Q: The target is elongation factor 1-beta from the DPANN group.

Target sequence: MGTVAIKIKIMPESPDTNLKEIEEKASEKLRELGGIINKVEEEPIAFGLNAIHITIARDEEKDTEILETELEKIEGVSSAKIVDYRRAIG

Starting minibinder: SNFAKDFRPTDDVEELETLLNLFRNYLVKLQRRLRELERRGPRSRGEREEIVYLRVEIRDLIPLIRRLQRLYERARRD

A: All structures and binding outcomes here are predictions, with no experimental measurements behind them.

Q: What does Y26M, in the binder's first helix, do?

A: Predicted binding is reduced. Tyr26 rests against the target's Pro15, whereas the methionine variant cannot be placed reliably. Aromatic rings stack well on proline, and a flexible chain probably makes a poor substitute. The start remains the working design.

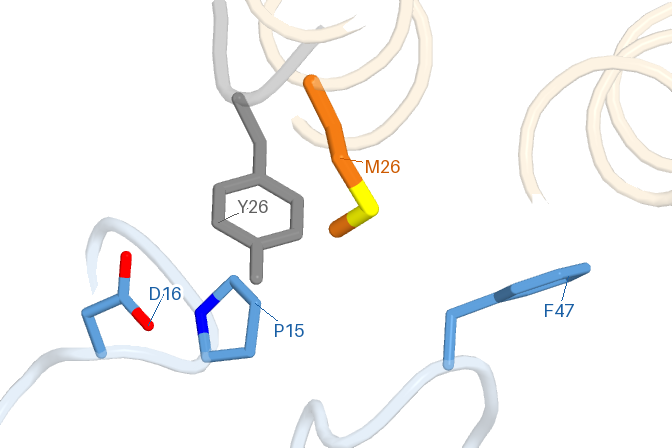
Y26M near target Pro15, Asp16 and Phe47, with the old side chain gray, the new one orange and target residues blue. The close-ups each come from a single predicted structure, whose polar contacts are dashed; the text goes by what most predictions agree on, which may be fewer bonds.

Q: What about L22M in helix 1 with D60I in helix 2?

A: That is a large predicted loss. Leu22 touches target Glu13, Ser14, Pro15 and Leu49, and Asp60 lies against target Phe47. With both replaced, no dependable binding mode emerges, and neither mutation can be blamed alone.

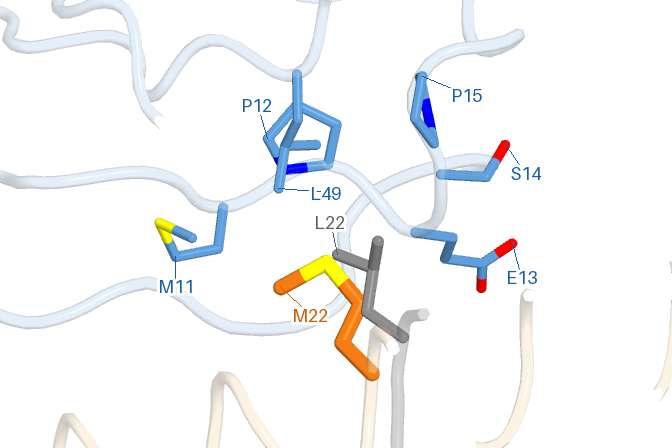
L22M beside target Met11 through Pro15 and Leu49.

Q: And K29R, in helix 1, together with D60W?

A: The pair is predicted to bind more weakly. Lys29 forms a salt bridge with target Asp16. Arginine keeps the charge but changes its geometry, while tryptophan adds bulk where Asp60 meets target Phe47. Either could interfere, but the new contacts are uncertain.

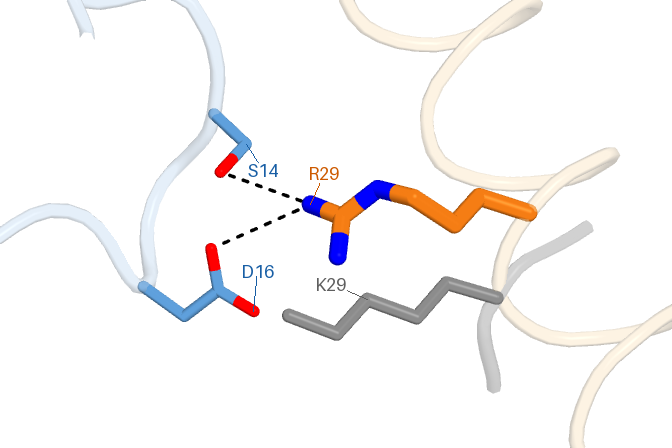
K29R near target Ser14 and Asp16.

Q: How do N2E, in the opening loop, and F23W, in helix 1, fare?

A: They make a far poorer predicted binder, with no trustworthy placement. Asn2 touches target Phe47, and Phe23 nestles among target Pro15, Ala46, Phe47 and Leu49. Tryptophan may be too large there, though the added charge could also contribute.

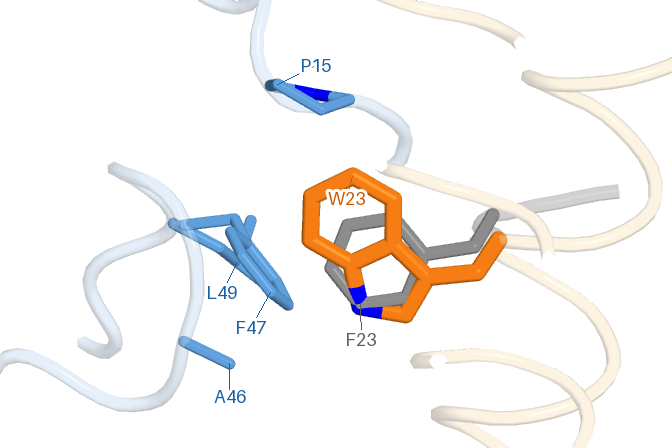
F23W among target Pro15, Ala46, Phe47 and Leu49.

Q: What happens with L64I, in helix 2?

A: It is predicted to be strongly deleterious. Leu64 leans on target Phe47, and its isomer leaves the complex poorly defined. Isoleucine branches closer to the backbone, which may spoil its reach toward that ring.

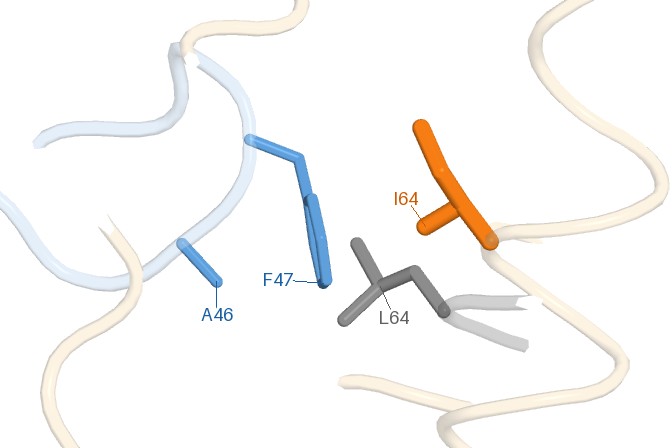
L64I beside target Ala46 and Phe47.

Q: What does the step to F23K bring?

A: A large predicted loss, without a convincing bound arrangement. Lysine puts a charge where phenylalanine fills a nonpolar patch of the target, and burying that charge is probably costly.

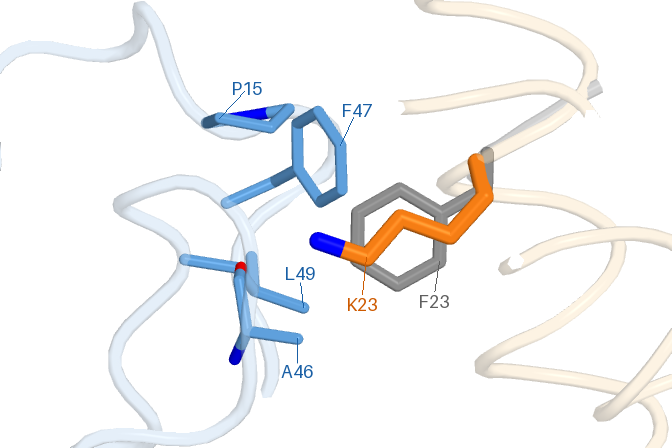
F23K laid onto the earlier pose, with target Pro15, Ala46, Phe47 and Leu49.

Q: And R8H, in the opening loop?

A: Predicted binding is essentially unchanged. Arginine and histidine both only graze target Ile45, so little seems to depend on this side chain. The working design keeps Arg8.

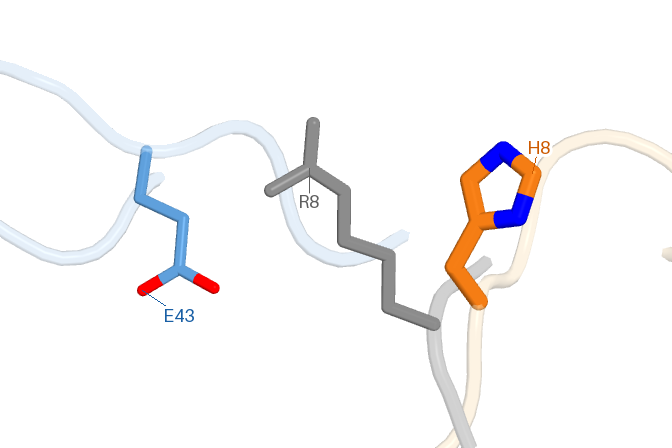
R8H near target Glu43.

Q: How about E15D, in helix 1?

A: It is predicted to bind more weakly. Glu15 pairs with Lys9 on a target strand. Aspartate has the same charge but is one carbon shorter and may not reach, although the variant's placement is too doubtful to confirm this.

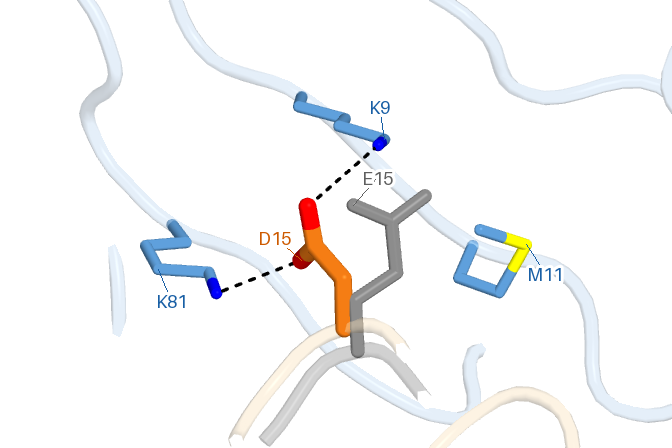
E15D near target Lys9, Met11 and Lys81.

Q: What does L64F do?

A: It gives a large predicted gain and enters the working design. Where leucine touches only target Phe47, Phe64 also reaches target Ala46, suggesting that a broad ring covers this nonpolar spot more fully. Meanwhile, binder Phe7 loses its own contact with that alanine.

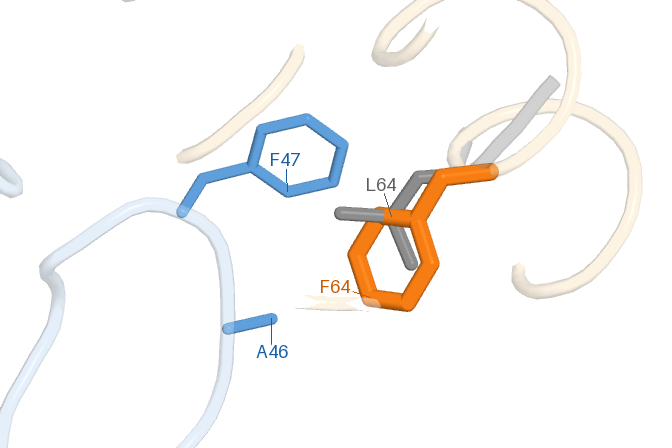
L64F beside target Ala46 and Phe47.

Q: And F7I, in the opening loop?

A: This is a poorer predicted binder, so Phe7 stays. In the working design it lies against target Ile45. Isoleucine finds no lasting contact and the binder shifts on the target, so it may be unsettling the loop.

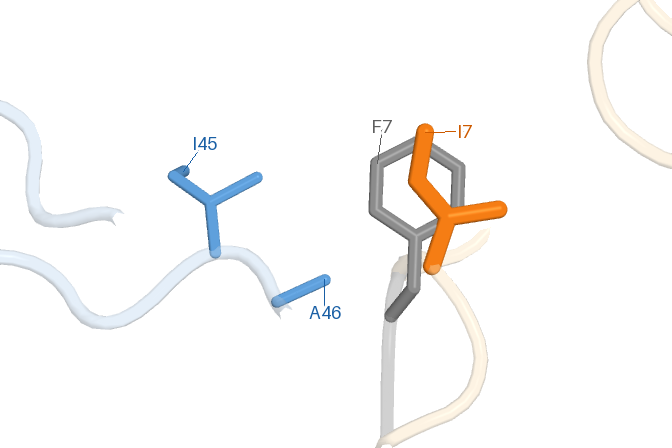
F7I near target Ile45 and Ala46.

Q: What comes of Y26I?

A: Predicted binding is sharply reduced, and no reliable complex emerges. Like methionine, isoleucine lacks the flat face that Tyr26 offers target Pro15, which points to a preference for a ring.

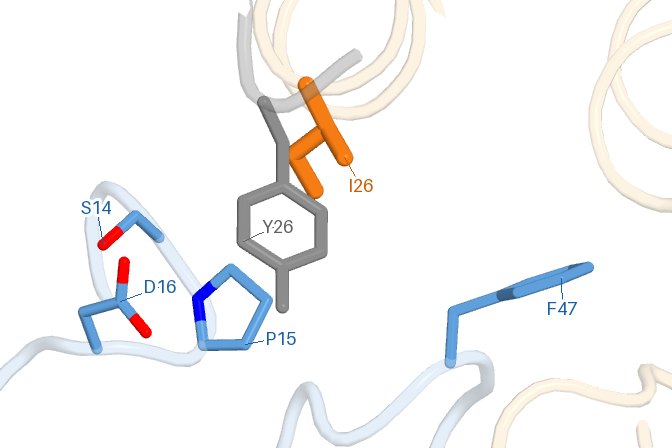
Y26I near target Ser14, Pro15, Asp16 and Phe47.

Q: What about F23Y combined with L61V in helix 2?

A: Together they are predicted to be strongly deleterious, leaving the binding mode unresolved. Phe23 now contacts target Ala46, Phe47 and Leu49, and Leu61 also meets that Phe47. A buried hydroxyl or a gap left by valine could be responsible, but this step cannot separate them.

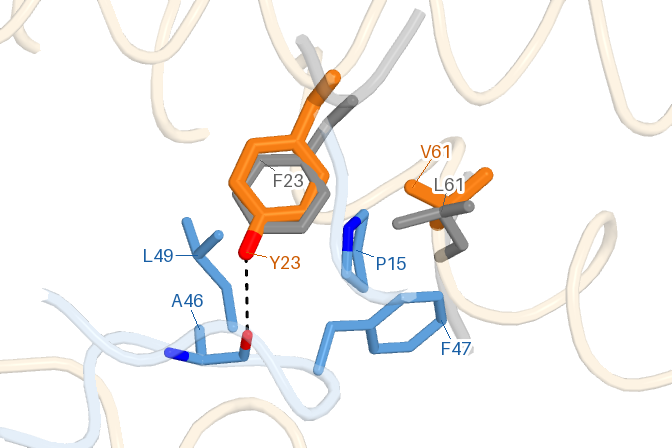
F23Y and L61V with target Pro15, Ala46, Phe47 and Leu49.

Q: And F23N alone?

A: The variant is predicted to bind far more weakly and has no credible pose. Asparagine is small and polar, so this patch appears to need hydrophobic bulk, beyond a mere absence of charge.

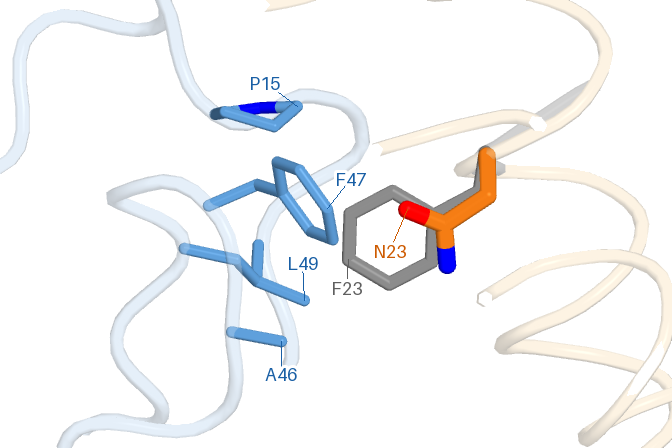
F23N laid onto the earlier pose, with target Pro15, Ala46, Phe47 and Leu49.

Q: How does L22I fare?

A: Predicted binding is improved, and the mutation joins L64F in the working design. Ile22 keeps target Glu13 and Leu49 but trades Ser14 and Pro15 for the target's Met11 and Ser78. Its branching seems to direct the packing toward these strand residues.

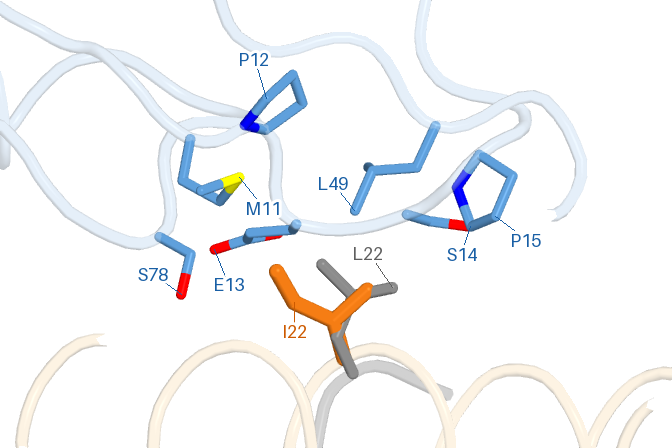
L22I beside target Met11 through Pro15, Leu49 and Ser78.

Q: What does D60E change?

A: It is predicted to be neutral, and Asp60 stays. Both acids rest against target Phe47, and the extra carbon apparently adds little.

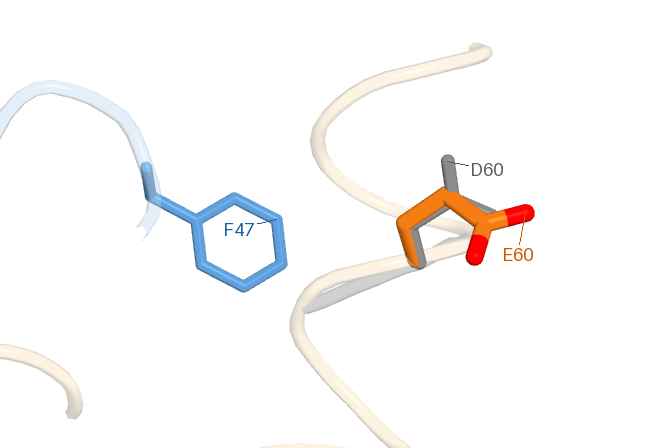
D60E beside target Phe47.

Q: And F7A?

A: Predicted binding is about the same, so it is not carried forward. Alanine gives up the contact with target Ile45 and gains no steady replacement. Losing the ring is therefore unlikely to explain the F7I result alone, though that step precedes L22I.

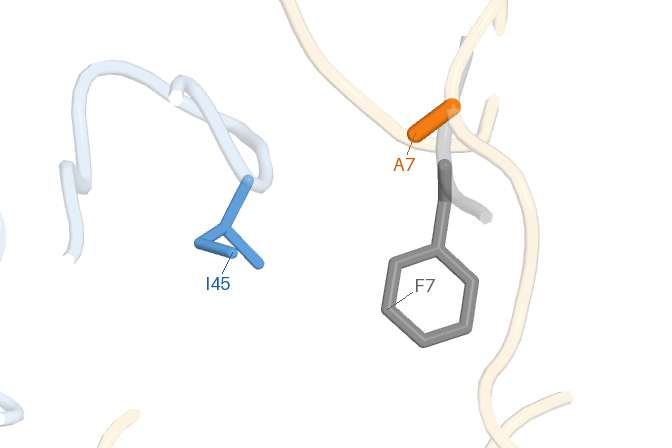
F7A near target Ile45.

Q: What about I22V with Y26F?

A: There is no clear predicted gain or loss, and the working design stands. Val22 holds target Glu13 and Leu49 but lets go of Met11 and Ser78, while Phe26 still covers target Pro15. The tyrosine hydroxyl looks dispensable, although the two mutations could offset each other.

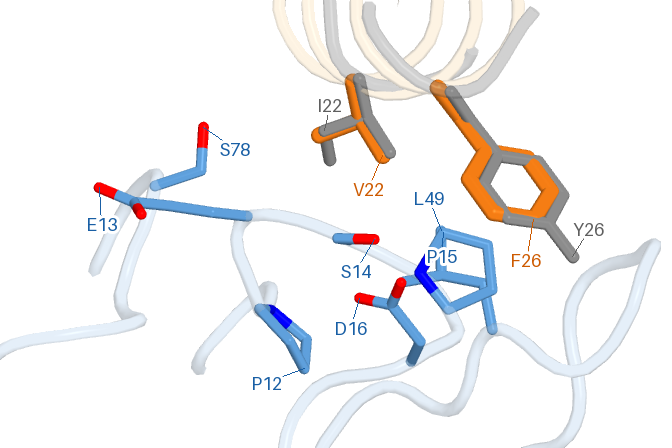
I22V and Y26F near target Pro12 through Asp16, Leu49 and Ser78.

Q: How does F7G turn out?

A: It is predicted to be neutral and is not kept. Glycine makes no stable contact, but binder Leu19 picks up target Ile45, perhaps compensating for the missing ring.

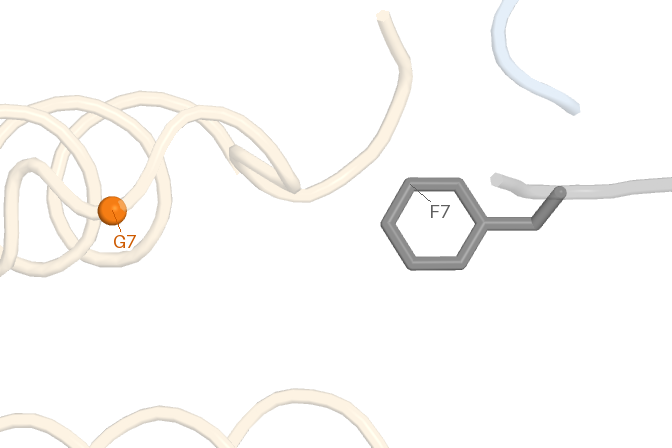
F7G with the old binder laid onto the new pose and no target residue close enough to draw.

Q: And E57L in helix 2, with D78Q at the binder's C terminus?

A: The pair is predicted to bind much more tightly, and both are kept. Leu57 meets target Phe47 as glutamate does, but a nonpolar side chain plausibly suits the ring better. Neither residue at position 78 holds a target contact. Elsewhere, binder Phe3 and Phe7 gain backbone-to-backbone hydrogen bonds with target Phe47 and Ile45, respectively, and binder Asp6 settles against target Pro44. Each mutation removes a negative charge, and their contributions cannot be separated.

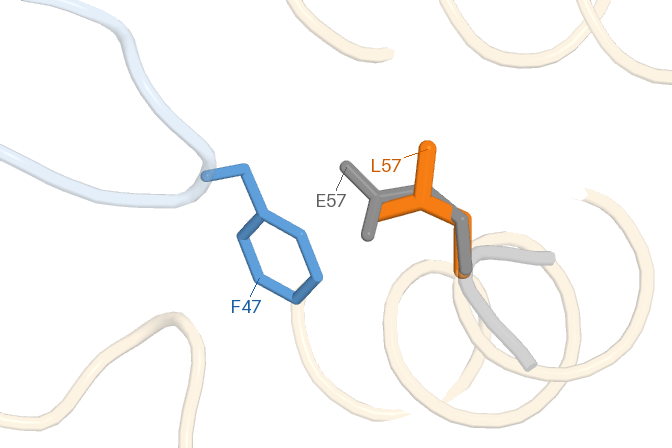
E57L beside target Phe47.

Q: Which design ranks highest overall?

A: The one carrying L22I, E57L, L64F and D78Q, a far better predicted binder than the start, with a confidently modelled interface.

Its sequence: SNFAKDFRPTDDVEELETLLNIFRNYLVKLQRRLRELERRGPRSRGEREEIVYLRVLIRDLIPFIRRLQRLYERARRQ

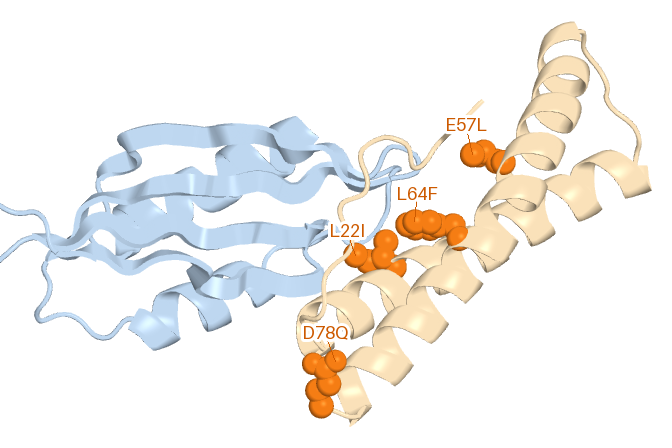
The whole final complex, with the target pale blue, the binder pale orange and side chains that differ from the start as orange spheres.

Q: What does this target want from a binder?

A: The predictions favor a largely hydrophobic cradle around target Ala46, Phe47 and Leu49, built from phenylalanines at binder positions 23 and 64, with leucines at 57 and 61. They also favor an aromatic ring at 26 against target Pro15, and isoleucine over leucine at 22. Binder Thr18 and Leu19 cover target Met11, while Glu14, Glu15 and Lys29 pair with target Lys81, Lys9 and Asp16, respectively.

The opening loop contributes backbone hydrogen bonds in the best design, and its side chains at 7 and 8 tolerate some changes in earlier ones. The predictions argue against lysine or asparagine at 23, nonaromatic replacements at 26, a shorter acid at 15, and isoleucine at 7 or 64.